Q: How does a small protein grip a surface that mixes arginines and glutamates with exposed aromatic and aliphatic side chains? The target is a bacterial RES domain-containing protein, and the binder is a 72-residue minibinder.

Target: MRFWRICRRRFAAEAASGEGARLYGGRWNSRGVRVVYASASLALAAVETFVNLEPNLRPADLVSIEGEIPEALEIRRLEPKVLPKAWHETRDESLRRFGDDWIRGGQSVALLVPSAAIRGEWNVLLNPAHVDFSRVEFHDPASFEFDVRMFR

Starting binder: MSKKKKKKLKKLVKKHIKKLKKDKFADKKEIKLLEKLLKSGFSNEAMREAQDMKMYGQDGETFSEILKVYRQ

Predicted complex (target, then binder):
Amino acid sequence: MRFWRICRRRFAAEAASGEGARLYGGRWNSRGVRVVYASASLALAAVETFVNLEPNLRPADLVSIEGEIPEALEIRRLEPKVLPKAWHETRDESLRRFGDDWIRGGQSVALLVPSAAIRGEWNVLLNPAHVDFSRVEFHDPASFEFDVRMFR
Amino acid sequence: MSKKKKKKLKKLVKKHIKKLKKDKFADKKEIKLLEKLLKSGFSNEAMREAQDMKMYGQDGETFSEILKVYRQ
């Protein structure tokens, strides 16, 4: 399975570490828990990045990082029906609990979670502490730019 | 930036500083940046740093909330 992450070039060397998530927490993890966040498509990664950027603060050094999870490895999926009704509108503690429990359980290298930005699309969480994480491929960063028409 | 938005941002930033000072896992760098936002009056330089930390932190709650208000 392929996945994509967009980040600043200066953070690209740490893309597989989960350190940012560990330091500050995320939608699906508590502070102290390492998780790698990615998207199941480059287009979704772009939308996720775009909706979270302030246009007048937009960085000029974005990169995309493609990776691949070998087909032999288990990927679990968190179905939207088990989530609170308004989960995509607010940051609910239960979302962090789902991610933290999945990490602690160590049952899969990756977890598909629903996108809050695009209904029906999937983001990919990777567990850097999983026994098979070393088999996940992270390719070299490539320069990434939004189409200028997206900022009209 | 309007006086109303600036007042809302100050209140929100002070709330997060208070919360983080009680958290044993809180990063001092995060608290220092929040204090810089207040001292600078939400300068573009400080707000760029906040967005950088948000991106590095996978849209963590602190700076996501601040940037959401800033955008409005």

A: It has to repay the cost of stripping water from charged groups while covering the greasy ones. Each mutant is compared with the incumbent, the best binder so far. All structures and outcomes here are computed predictions, not measurements.

Q: Would the M55D, S64Q, R71I mutant outcompete the starting binder?

A: No, it is predicted to lose. Ile71 still touches target Glu54 but gives up arginine's salt bridge to it and a hydrogen bond to the target's Val51 backbone. New contacts, Asp55 with target Arg8 and Gln64 with target Asn52, apparently do not compensate.

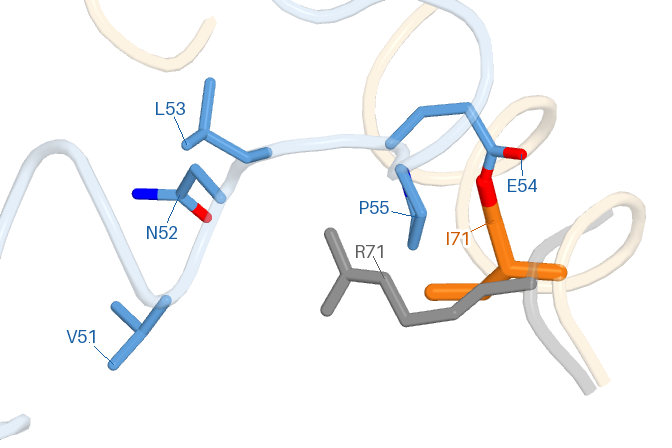
R71I near target Val51 and Glu54, with the old side chain gray, the new one orange and target residues blue. Throughout, dashed lines are the polar contacts of just the one model drawn; the text counts only contacts that most of the models share.

Q: Is it true that L20F, E30Q and Y56F would leave binding unaffected?

A: No, predicted binding drops. The changes remove the charge that Glu30 pairs with target Arg31 and the hydroxyl that Tyr56 offers target Glu14. The mutant cannot be placed reliably, so its contacts are unknown.

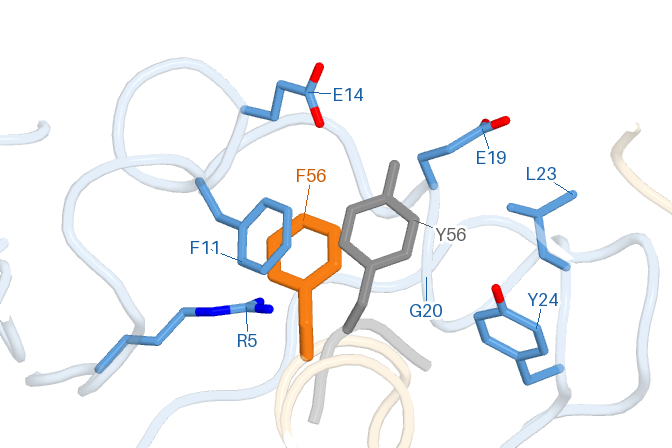
Y56F among target Phe11, Glu14 and Tyr24.

Q: Do E30I and G57M improve complementarity?

A: No, modelled binding worsens sharply, again with no trustworthy arrangement of the complex. Isoleucine cannot keep the salt bridge to target Arg31, and methionine may be too long where Gly57 skims target Gly20, Ala21 and Tyr24. Either could be responsible.

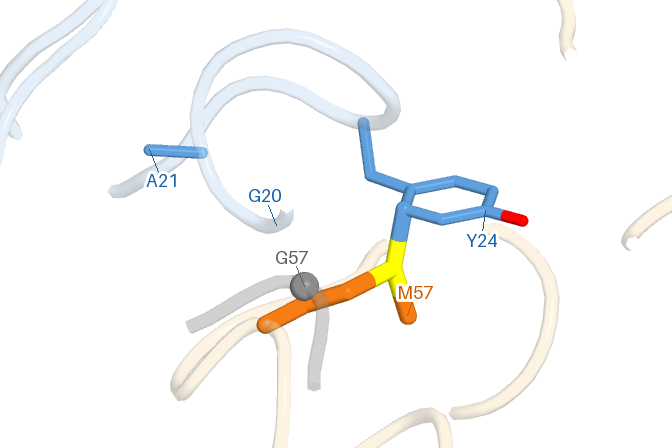
G57M beside target Gly20, Ala21 and Tyr24.

Q: Should the combination D23T, D27N and Y56F be avoided?

A: Not necessarily; it is predicted to be neutral, and the incumbent stays. Phe56 keeps the ring's packing against target Phe11 and Tyr24. Hydrogen bonds from binder position 56 to target Glu14 and from 27 to target Tyr24 disappear, so both seem dispensable here.

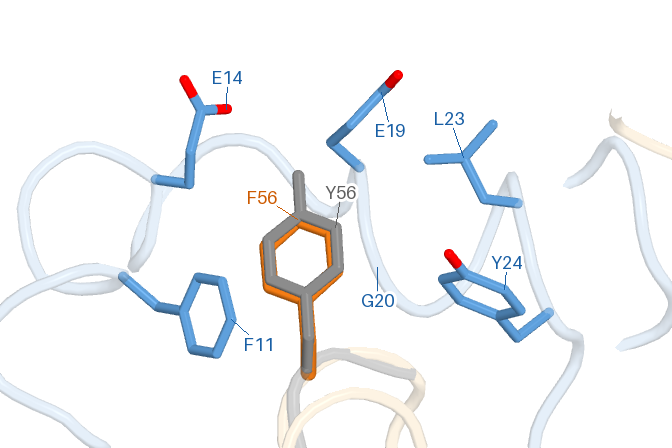
Y56F with target Phe11, Glu14 and Tyr24.

Q: Would a mutant with R48M, D52G and G60I outcompete the incumbent?

A: No, it would be expected to lose. Met48 still rests on target Leu57, and Ile60 reaches target Tyr24, but Gly52 forfeits salt bridges to target Arg8 and Arg10. The binder's Glu30 also loses target Arg31, so lost charge pairing is a likely cause.

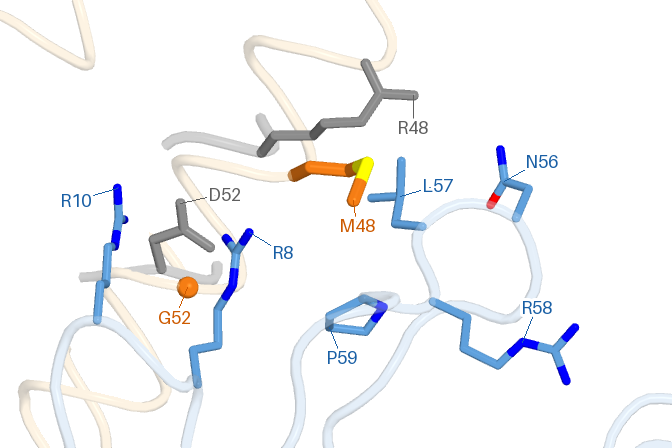
R48M and D52G near target Arg8, Arg10 and Leu57.

Q: Would binding be unaffected by E30Y, Y56W and G60Q?

A: No, computed binding falls. Tyr30 keeps contact with target Tyr24 but has no salt bridge to target Arg31. Trp56 gains a backbone hydrogen bond to target Arg5 yet no longer covers target Glu19 or Tyr24. Gln60 meets target Arg91, apparently without making up the difference.

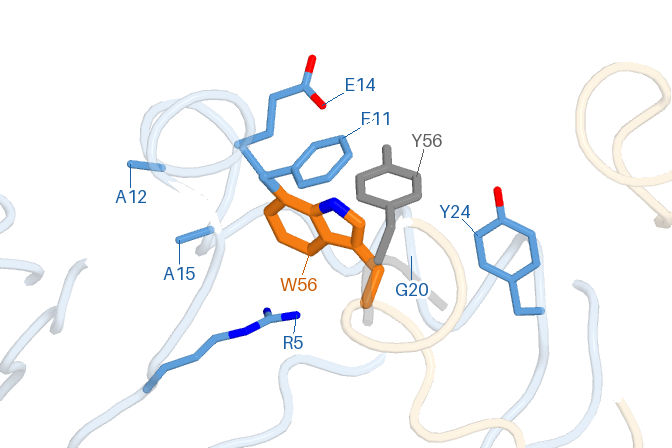
Y56W near target Arg5, Phe11 and Glu14.

Q: Do M53I, K54N and Y56R improve the fit to the target?

A: Yes, predicted binding improves, and this mutant becomes the incumbent. Arg56 still lies against target Phe11 and Tyr24, while replacing tyrosine's hydrogen bond to target Glu14 with a salt bridge. Ile53 keeps contact with target Tyr24, and Asn54 loses lysine's hydrogen bonds to target Asn52. The new charge pair is a plausible cause, though not isolated.

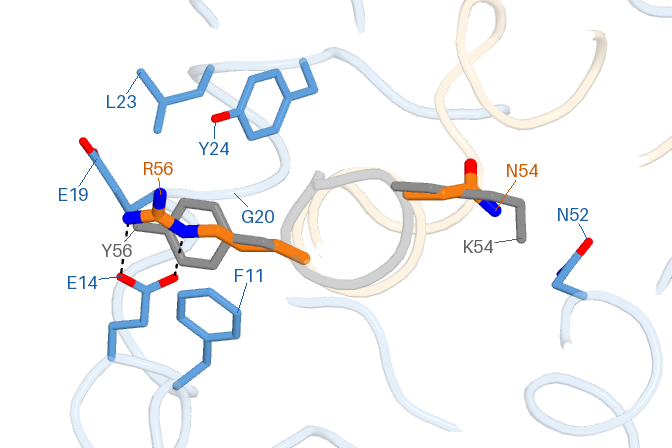
Y56R and K54N with target Phe11, Glu14, Tyr24 and Asn52.

Q: Should D23L with F25L and N44M be avoided?

A: Not necessarily; the prediction is neutral, so the incumbent remains. Leu23 loses aspartate's salt bridge to target Arg31, Leu25 still touches that arginine, and position 44 shifts from target Leu57 to Asn56. This loop's salt bridge seems expendable.

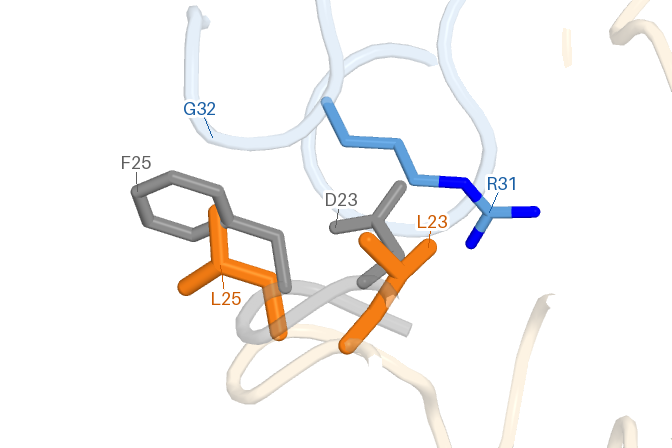
F25L and D23L beside target Arg31 and Gly32.

Q: Would the A26L, G57A mutant outcompete the incumbent?

A: Plausibly not; they are modelled as evenly matched, and neither change is kept. Ala57 adds a methyl group against target Tyr24, which glycine only grazes, while Leu26 finds no lasting contact.

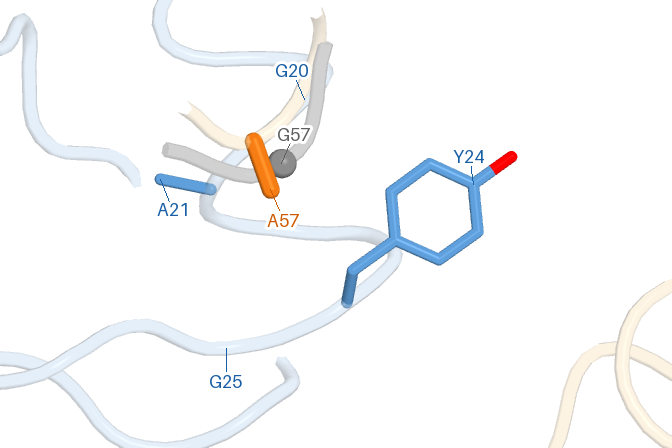
G57A beside target Gly20 and Tyr24.

Q: Is it true that E30R and R48K would leave binding as it is?

A: No, predicted binding drops steeply. Arg30 hydrogen-bonds to the target's Tyr24 backbone but puts a positive charge beside target Arg31, and the binder's Phe25 and Thr62 lose that arginine too. Lys48 rests on target Leu57. Turning attraction into repulsion is the likelier explanation.

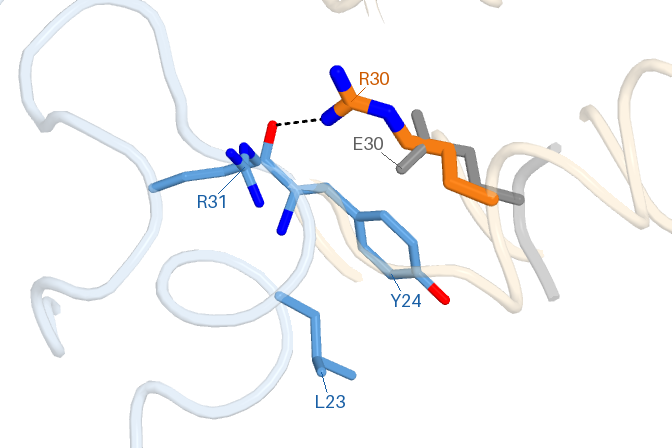
E30R near target Tyr24 and Arg31.

Q: Do L20F, E30D and R71V improve complementarity?

A: No, modelled binding is far worse. Asp30 keeps its charge but hydrogen-bonds to target Tyr24 instead of pairing with target Arg31, which Phe20 now touches. Val71 loses the hydrogen bond to the target's Val51 backbone, and binder Lys68 sits near target Arg27 and Arg91. Several penalties may add up.

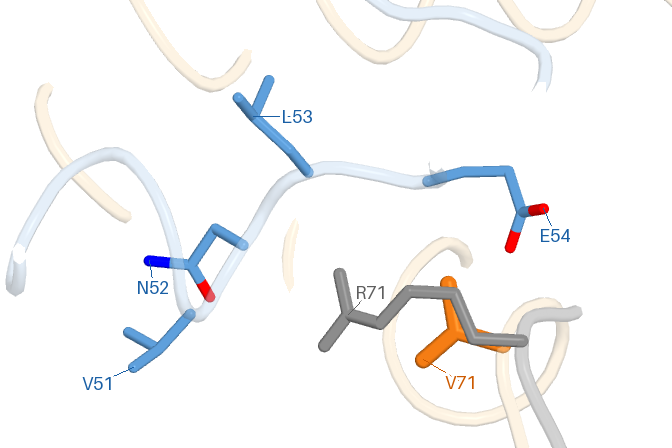
R71V near target Val51, Leu53 and Glu54.

Q: Should G57A together with G60S be avoided?

A: No, the pair boosts predicted binding and is carried forward. Ala57 nestles against target Gly20 and Tyr24, Ser60 makes only glancing contact, and the binder backbone at 55 and 56 gains hydrogen bonds to target Arg5. Alanine may fill a shallow gap and steady the helix, but it is neutral alongside A26L, so it cannot take sole credit.

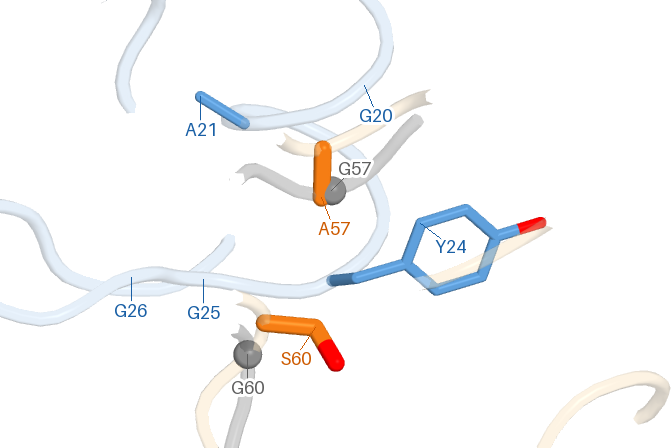
G57A and G60S near target Gly20, Tyr24 and Gly25.

Q: Would the E30D, Q51I, I53V mutant beat this incumbent?

A: No, it is predicted to lose heavily. Asp30 retains the salt bridge to target Arg31 this time, and Val53 stays on target Tyr24. Ile51 touches target Leu57 and Pro59 but cannot reproduce glutamine's hydrogen bonds to the target backbone at Glu54 and Leu57, which may be the main cost.

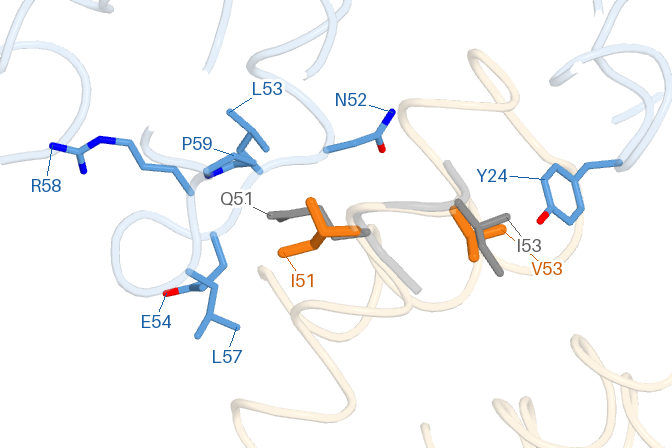
Q51I and I53V with target Tyr24, Glu54, Leu57 and Pro59.

Q: Would H16F, F25N and Q58M leave binding unaffected?

A: No, computed binding rises, and all three are kept. Met58 trades glutamine's hydrogen bond to target Arg5 for packing against it, stays on target Tyr37, and bonds through its backbone to target Asn52. Binder Glu65 gains a salt bridge to target Arg91. Asn25 still touches target Arg31, and Phe16 has no stable target contact. A flexible nonpolar chain may suit position 58, though its share is uncertain.

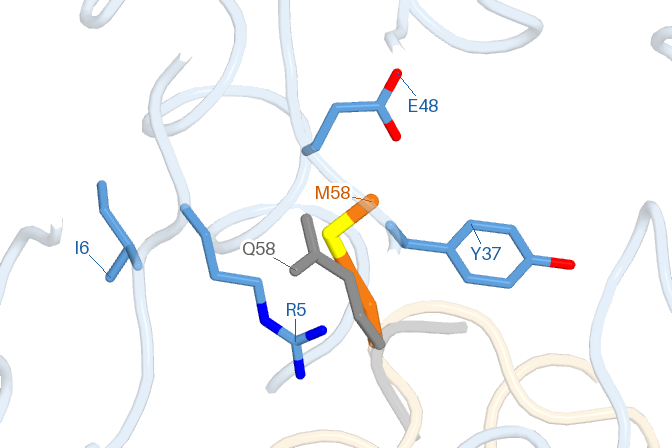
Q58M near target Arg5 and Tyr37.

Q: Do N25H, R48D and M55L improve the fit?

A: No, predicted binding is unchanged, and the incumbent stays. His25 remains on target Arg31, and Asp48 exchanges contact with target Leu57 for a salt bridge to target Arg8. Leu55 keeps target Leu53 but loses methionine's reach to target Arg8, Phe11 and Pro59. Gains and losses may cancel.

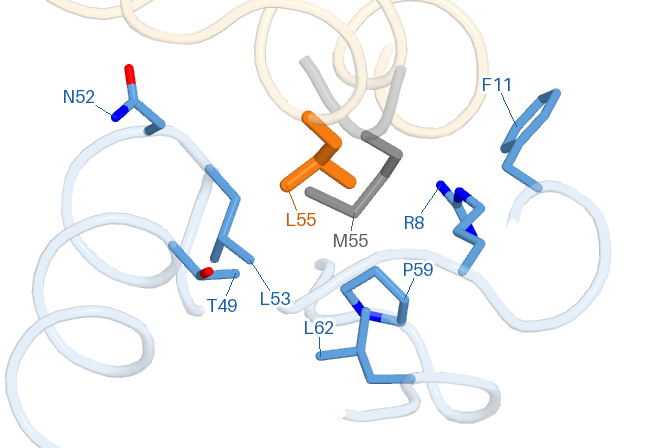
M55L among target Arg8, Phe11, Leu53 and Pro59.

Q: Should the combination L20M, R56Y and R71Y be avoided?

A: Yes, expected binding drops greatly. Tyr56 covers more of the target but replaces the salt bridge to target Glu14 with a hydrogen bond. Tyr71 lies along target Asn52 to Pro55 and still bonds to the backbone, while Met20 only brushes target Arg31. Losing both arginines may matter, but the contacts do not explain so large a fall.

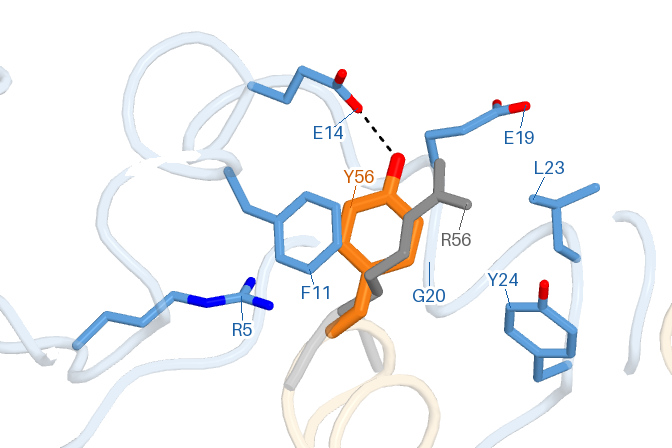
R56Y among target Phe11, Glu14 and Tyr24.

Q: Which design comes out best overall?

A: The one carrying H16F, F25N, M53I, K54N, Y56R, G57A, Q58M and G60S. It is predicted to bind far better than the start, with a confidently modelled interface.

Its sequence: MSKKKKKKLKKLVKKFIKKLKKDKNADKKEIKLLEKLLKSGFSNEAMREAQDINMRAMDSETFSEILKVYRQ

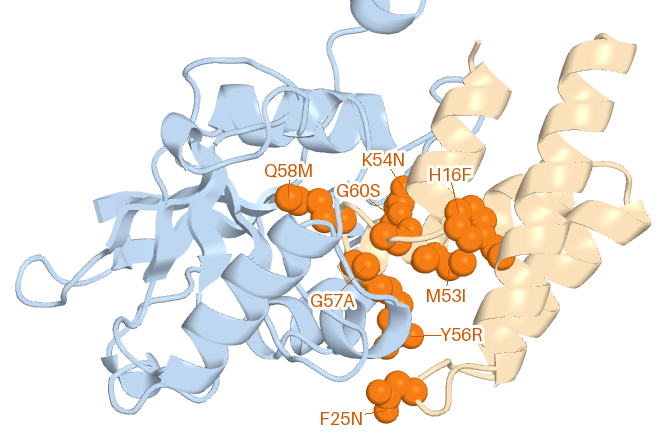
The final complex, with the target pale blue, the binder pale orange and side chains that differ from the start as orange spheres.

Q: What does this target want from a binder?

A: The predictions favor an interface centered on the binder's third helix and following loop, though changes come in groups and individual roles are inferred. Gln51 offers an amide to the target backbone, Asp52 pairs with target Arg8, and Arg56 combines packing on target Phe11 with a charge for target Glu14. Small Ala57 fits against target Gly20 and Tyr24, accompanied by Ser60, while flexible Met58 covers target Arg5 and Tyr37.

On the flanks, they favor Glu30 facing target Arg31 and Arg71 bonding to the target backbone; every mutant replacing either fares worse. They disfavor mutants with a positive charge at binder position 30, a long side chain at 57, or the polar groups stripped from 51 or 52.